Mutating a nanobody against a legume cysteine proteinase inhibitor

The target, a cysteine proteinase inhibitor from the Fabaceae: MAALGGFTDITGAQNSIDIENLARFAVDEHNKKENAVLEFVRVISAKKQVVSGTLYYITLEANDGVTKKVYETKVLEKPWLNIKEVQEFKPITVAVNPLSVTV

The starting nanobody: QVQLVETGGGLVQAGGSLRLSCAASGNTLSLYDMGWFRQAPGKQRELVAAITTRGSINYADSVKGRFTISRDNTKGSVYLQMNSLKPEDTAVYYCAALRAGLDPNPEMYWGRGTQVTVSS

Modelled complex:
Amino acid sequence: MAALGGFTDITGAQNSIDIENLARFAVDEHNKKENAVLEFVRVISAKKQVVSGTLYYITLEANDGVTKKVYETKVLEKPWLNIKEVQEFKPITVAVNPLSVTV
Amino acid sequence: QVQLVETGGGLVQAGGSLRLSCAASGNTLSLYDMGWFRQAPGKQRELVAAITTRGSINYADSVKGRFTISRDNTKGSVYLQMNSLKPEDTAVYYCAALRAGLDPNPEMYWGRGTQVTVSS
Repeated sequence: MAALGGFTDITGAQNSIDIENLARFAVDEHNKKENAVLEFVRVISAKKQVVSGTLYYITLEANDGVTKKVYETKVLEKPWLNIKEVQEFKPITVAVNPLSVTV
Repeated sequence: QVQLVETGGGLVQAGGSLRLSCAASGNTLSLYDMGWFRQAPGKQRELVAAITTRGSINYADSVKGRFTISRDNTKGSVYLQMNSLKPEDTAVYYCAALRAGLDPNPEMYWGRGTQVTVSS
């Protein structure tokens, strides 16, 4: 059994043009596949894993025509073939913490 | 181990067509990303077309609309249909396979190549 490689957090992913381009690619591919109309808003965070290529795990915000929602996507980049593949695109439920300390 | 054999090369006039085939010997290509590369004399080897295990496809800009890559996992074969050929397409064409998946250092396999010559 092969062991999984480690994950590496991408510092500053929310301000990275490279990560933004991958996130926009994922939203566009999702729209094509699902006949959807999501509008990319921003990258929230990302991490990567070196495999046969590089697998990016991106948390992004997009507008579904009604509200902004948070999505998680897996994008595999294979540079020697100049190919990107969206392996997963799903909404996630952001945990809300109702307890706040007010001064 | 994967052995790759390209066939279908030859001499053709500009505007003509050729179909290249890449057959895997003794193995199934269903677990491999596949690519066609070419190398003209005095030039670096370049990617022409690629098809992944999930069916994603990429073409070099110079061949888009003229070349079509496909795969038949049942026969263990990958094909390159080359239409509207130009003298600039003259090169040795190589088939390549790289195992997809979680291995960060997968082994790449290459065929011996097949010559394509496009006369003006």

The site has two main parts. At the first, around target V50, V51 and S52, the nanobody's CDR3 loop packs and makes backbone hydrogen bonds. The second runs from target K78 through helical W80 and L81 to the strand residues N82, I83 and E85, and meets all three CDR loops and the framework.

All structures and outcomes here come from computer prediction, and none has been measured. Numbering runs sequentially along each chain and follows no antibody scheme. Every mutation is in the nanobody, and each trial is built on and compared with the incumbent, the best design so far.

What happens when the first trial makes D103T in CDR3? The modelled interface deteriorates sharply. The backbone of D103 hydrogen-bonds to that of target S52, whereas the variant cannot be placed with confidence. Threonine has the same backbone groups, so the contact does not explain the loss. The starting design remains the incumbent.

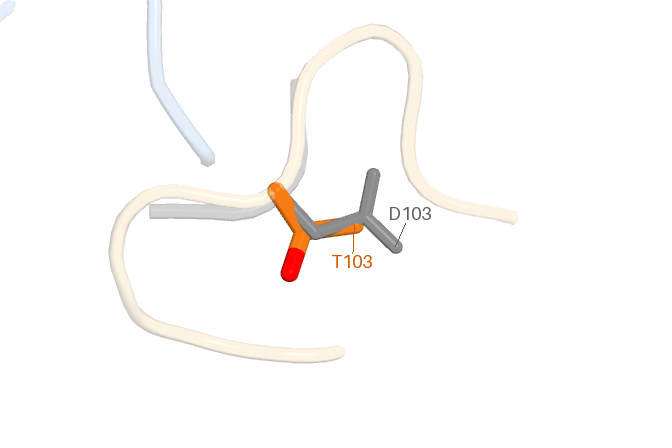
D103T, with no target residue near enough to draw; close-ups show the old side chain in gray, the new one in orange and target residues in blue. Dashes in these pictures mark polar contacts in a single prediction; the text follows the consensus of the predictions, so the two can differ.

How do L102F and D103E fare together in CDR3? The modelled interface deteriorates, and the pair is dropped. L102 only brushes target V50, V51 and S52, beside the backbone bond made by D103. Both replacements are larger and might disturb the loop, but without a reliable pose neither can be singled out.

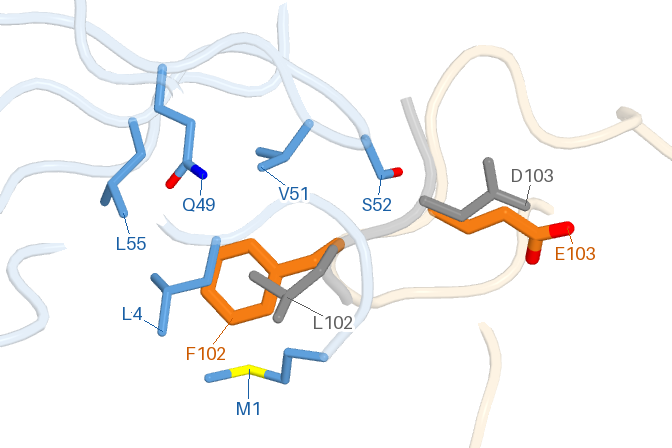
L102F and D103E, with target L4, Q49, V51, S52 and L55.

What comes of I57L in CDR2 with L98R in CDR3? The modelled interface improves, and this variant becomes the incumbent. Position 57 grazes target I83 before and after, while the nanobody's S56 gains packing against I83. R98 rests on target W80, as the leucine did. Arginine's flat, charged tip can interact favorably with an aromatic ring, a plausible benefit, though this trial cannot separate the two mutations.

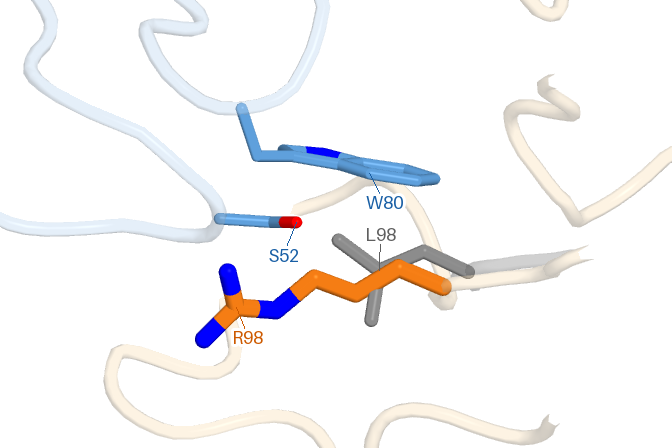
L98R, with target S52 and W80.

What does G35H do in CDR1? The modelled interface deteriorates severely, so glycine stays. G35 sits at the edge of contact with target W80 and L81, and the histidine variant has no dependable pose. A ring in place of a hydrogen probably takes up room that these bulky target residues need.

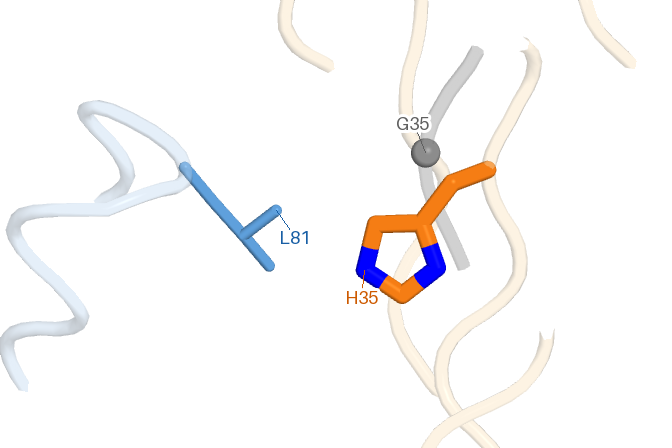
G35H, with target L81.

How does S56R in CDR2 compare? The modelled interface deteriorates, and serine is retained. S56 packs against target I83 and E85 and hydrogen-bonds to E85. Arginine keeps the packing, forms a salt bridge to target E29 and bonds to the backbone of target K84, but gives up the bond to E85. Contacts made by a long, flexible side chain may be worth less than the short one they replace.

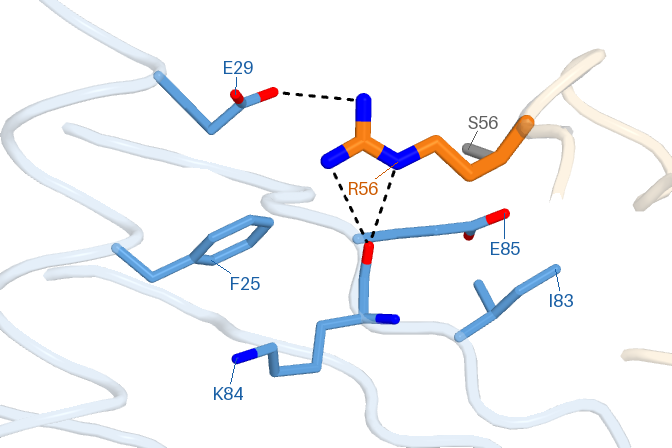
S56R, with target F25, E29, I83, K84 and E85.

What does D103T do in an incumbent carrying L57 and R98? The modelled interface improves, and T103 is carried forward. It keeps the backbone bond to target S52, and the nanobody's N105 gains a backbone bond to target V51. Threonine may therefore act by shaping the loop. The same mutation was very costly in the first trial, so its effect depends on the surrounding sequence.

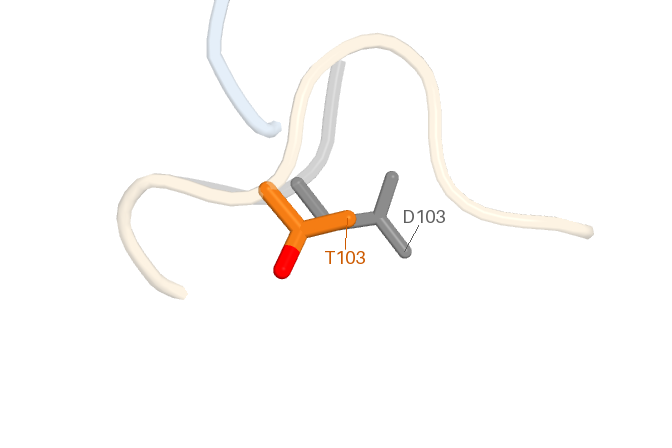
D103T, with no target residue within drawing range.

What follows from L102Y with P104R in CDR3? The modelled interface deteriorates, and the incumbent stands. Where L102 skims target V50 and V51, tyrosine packs against target L4, V51 and L55. Position 104 lies against target V50 as either proline or arginine. The added packing brings no net gain, perhaps because the loop loses proline's rigidity and a charge arrives beside a hydrophobic patch, but either mutation could be responsible.

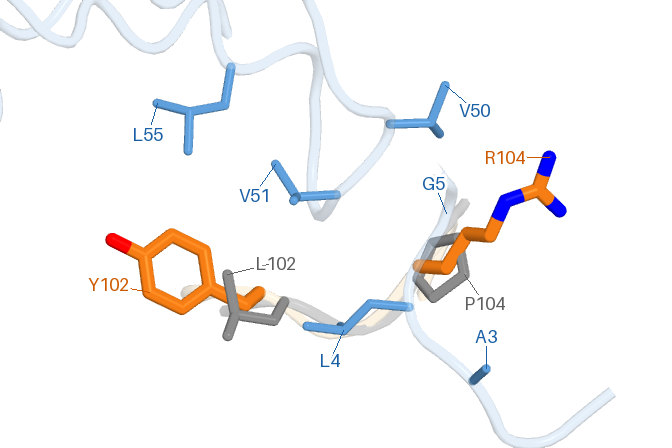
P104R and L102Y, with target L4, V50, V51 and L55 among the residues drawn.

How does the design respond to D33Y in CDR1 with G101N in CDR3? The modelled interface deteriorates greatly, and both are discarded. D33 packs against target K78 and L81 and forms a salt bridge with K78, while G101 bonds to target S52 backbone to backbone. The variant's pose is uncertain. Tyrosine cannot form the salt bridge, and asparagine may restrict a turn that glycine allows, so there are two possible causes.

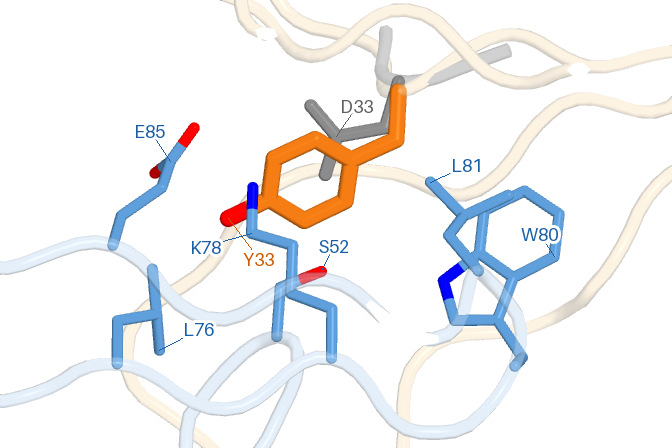
D33Y laid onto the incumbent's pose, with target K78, W80, L81 and E85 among the residues drawn.

What about R54A in CDR2 with A96M at the base of CDR3? The modelled interface improves, giving a new incumbent. R54 packs against target E85 and Q87, whereas alanine hardly reaches E85. Methionine lightly touches target W80 and L81, where A96 grazed only W80, and the nanobody's F37 loses its packing on W80. Methionine may fill space near this hydrophobic pair, or shedding a flexible arginine may help. The contacts do not settle which.

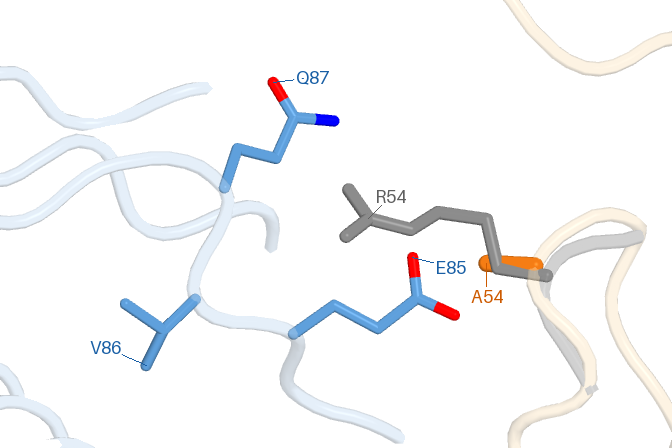
R54A, with target E85, V86 and Q87.

What is the effect of D33E in CDR1 with G101H in CDR3? The modelled interface deteriorates by a wide margin, and neither is kept. The incumbent's D33 salt bridge to target K78 and G101 backbone bond to target S52 give way to a complex with no trustworthy pose. Glutamate keeps the charge but may be too long, and histidine may crowd the turn. These positions have again changed together, so their effects remain entangled.

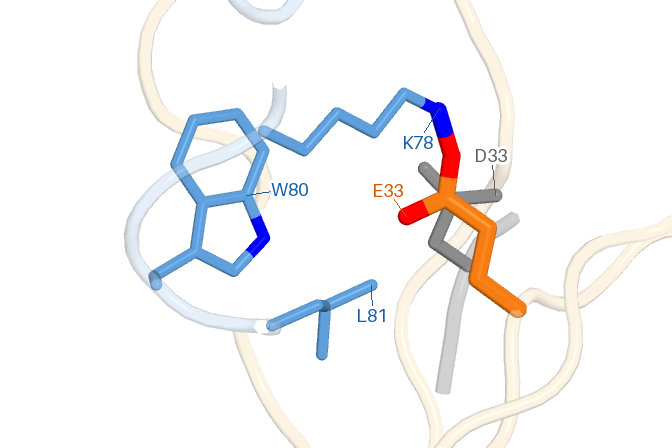
D33E, with target K78, W80 and L81.

What happens if R98L restores the original CDR3 leucine? The modelled interface deteriorates steeply, so R98 stays. Both side chains pack on target W80, but with leucine the nanobody's N105 loses its backbone bond to target V51, and L102 settles against V51. This single mutation shows that arginine matters in the current design, possibly by suiting the tryptophan ring and supporting the loop's shape. It also echoes the first trial, which likewise combined L98 with T103.

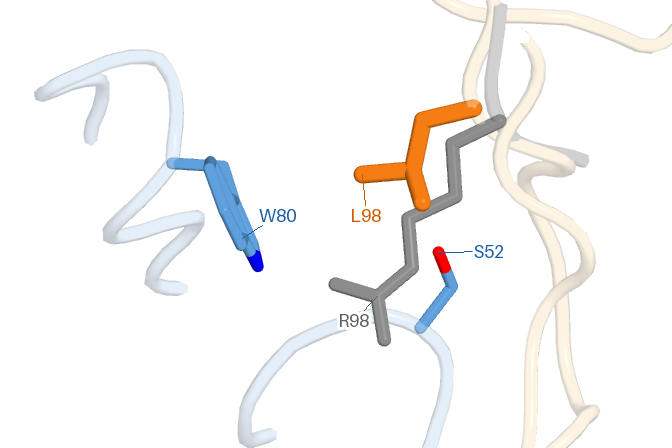
R98L, with target S52 and W80.

How does D33E in CDR1 fare alongside P106L in CDR3? There is a large deterioration in the modelled interface, and the incumbent holds. D33 pairs with target K78 and P106 packs against target S52, but the variant's placement is too uncertain to follow either contact. Every variant altering D33 has done badly, which suggests a need for aspartate's charge and length, although each carried a second mutation.

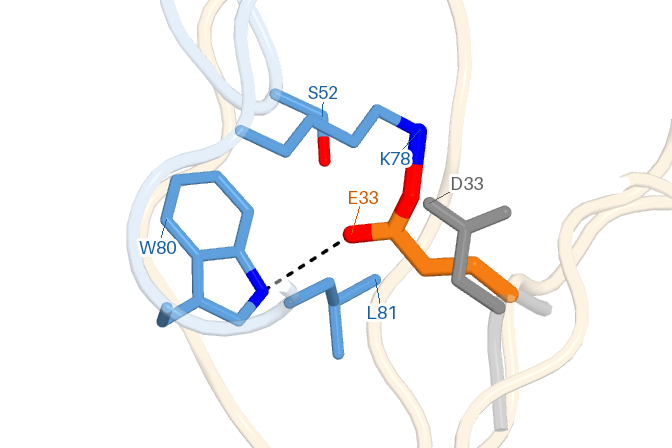
D33E, with target S52, K78, W80 and L81.

What results from T52N in CDR2 with R99P in CDR3? The modelled interface deteriorates heavily, and the pair is set aside. The nanobody's T52 packs against target I83 and E85 and hydrogen-bonds to E85, while R99 bonds through its backbone to target S52. No convincing pose emerges for the variant. Asparagine lacks threonine's methyl group, and proline constrains the backbone and has no amide hydrogen, so either part of the site could suffer.

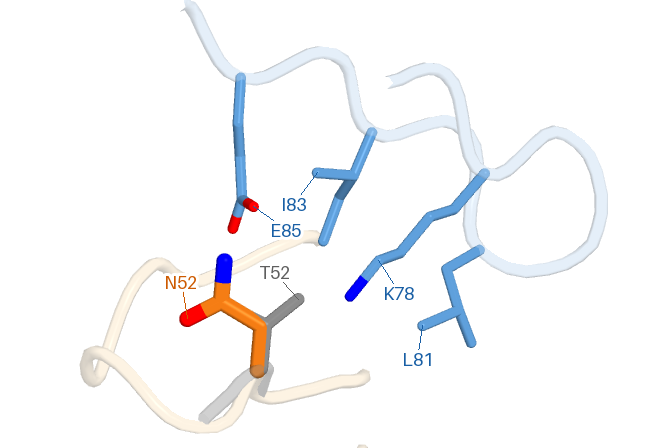
T52N laid onto the incumbent's pose, with target K78, L81, I83 and E85.

Where do S56N in CDR2 and P106R in CDR3 lead? The modelled interface deteriorates, leaving the incumbent in place. N56 keeps serine's hydrogen bond and packing with target E85 but loses contact with target I83. R106 makes no lasting contact, whereas proline rested on target S52. The nanobody's T103 also loses its backbone bond to S52, and L102 gains packing on target V51. These shifts suggest a rearranged CDR3, though the loss at I83 may contribute too.

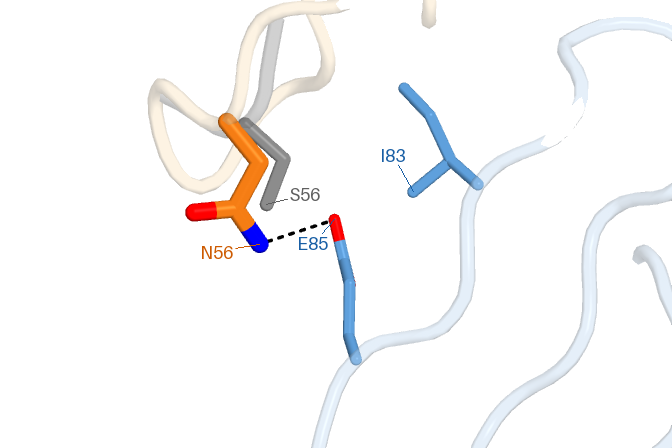
S56N, with target I83 and E85.

What does L102Q do by itself in CDR3? The modelled interface is essentially unchanged, and L102 is retained. Glutamine, like leucine, only skims target V50 and V51, and it also brushes target Q49. Elsewhere, the nanobody's T52 loses its packing against target E85. That a polar residue serves about as well suggests position 102 is peripheral.

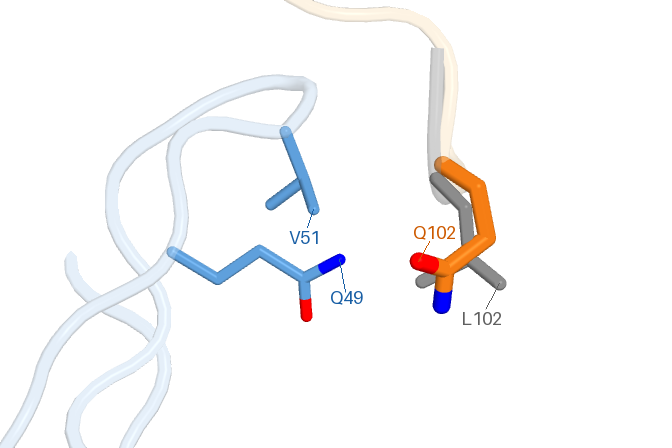
L102Q, with target Q49 and V51.

How does T52S in CDR2 combine with R98L in CDR3? The modelled interface deteriorates sharply, and both are rejected. Serine preserves threonine's hydrogen bond to target E85 but not its packing against I83 and E85, as expected from losing a methyl group. Leucine still lies on target W80, and again the nanobody's N105 loses its bond to target V51 as L102 packs there. R98L alone causes a large loss, so the cost of T52S is unknown.

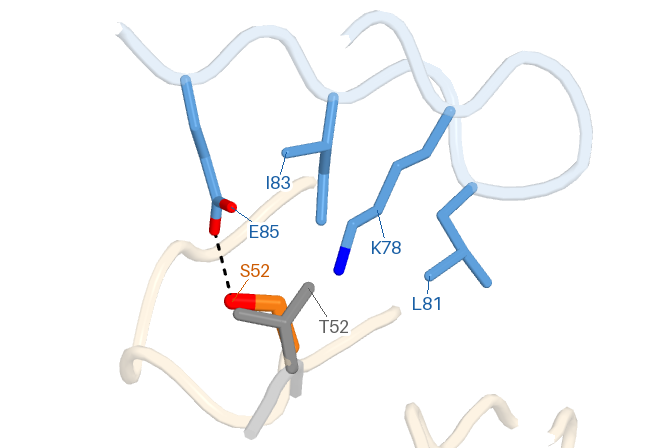
T52S, with target K78, L81, I83 and E85.

What do N58Y in CDR2 and R99S in CDR3 bring? The modelled interface deteriorates drastically, so the incumbent is unchanged. N58 hydrogen-bonds to the backbone of target L81 and packs against target N82 and I83, while the backbone of R99 bonds to target S52. The variant cannot be positioned reliably. Tyrosine may be too large for asparagine's place, but serine could also unsettle CDR3.

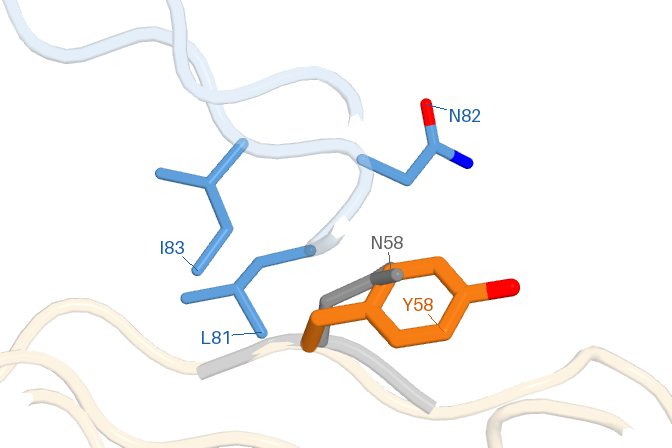
N58Y, with target L81, N82 and I83.

What is the outcome of L102F with P106G in CDR3? The modelled interface deteriorates, and neither is adopted. Phenylalanine packs against target V51, which leucine only grazed, but glycine loses proline's contact with target S52. Trading the most rigid residue for the most flexible may loosen the loop. That fits the other replacements of P106, though none was tested alone.

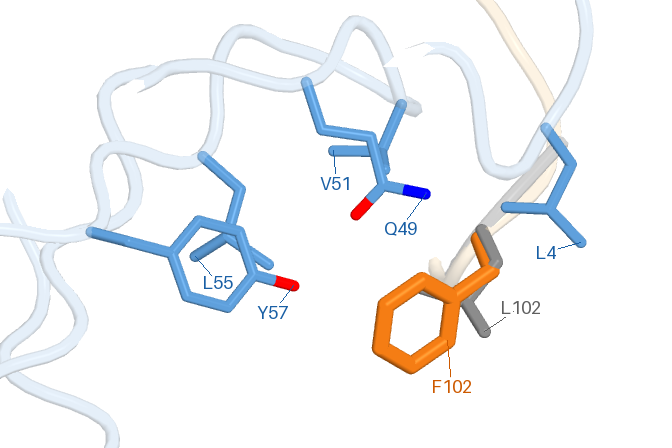
L102F, with target L4, Q49, V51, L55 and Y57.

The best design overall carries R54A, I57L, A96M, L98R and D103T. Its modelled interface is greatly improved over the start and is predicted with confidence.

Its sequence is: QVQLVETGGGLVQAGGSLRLSCAASGNTLSLYDMGWFRQAPGKQRELVAAITTAGSLNYADSVKGRFTISRDNTKGSVYLQMNSLKPEDTAVYYCMARRAGLTPNPEMYWGRGTQVTVSS

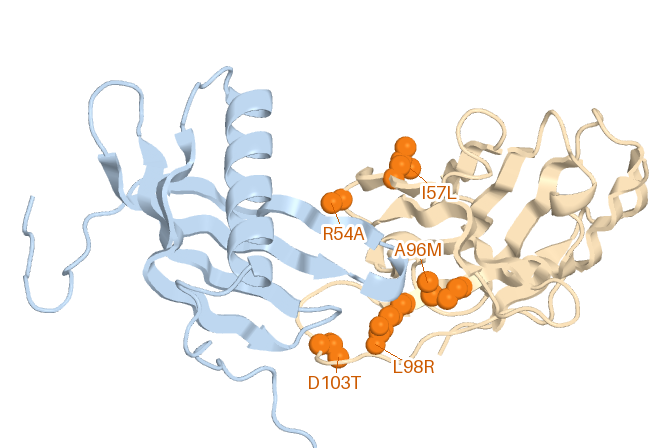
The final complex, with the target in pale blue, the nanobody in pale orange and side chains that differ from the start as orange spheres.

What, then, does this target want from a binder? At target V51 and S52, the predictions favor a CDR3 shaped for backbone hydrogen bonds, made here by R99, G101, T103 and N105. The nanobody's P104 packs against target L4 and V50, and P106 against S52. Threonine is favored at 103, but only in designs that also have R98 and L57.

Around target W80 and L81, the predictions favor arginine over leucine at nanobody position 98 and glycine over histidine at 35. The nanobody's M108 adds hydrophobic packing on W80, as L47 and A50 do on L81. Along the rest of the site, they favor compact polar side chains: D33 for the salt bridge to target K78, T52 and S56 for target I83 and E85, and N58 for the backbone of target L81.

The changes to avoid, by these predictions, are added bulk at nanobody positions 35 and 56 and a return to leucine at 98. Replacing D33, T52, N58, R99, G101 or either CDR3 proline also looks risky, though that evidence comes only from paired mutations. Position 102 tolerates glutamine, but no variant with an aromatic residue there improves the modelled interface, even when it visibly adds packing.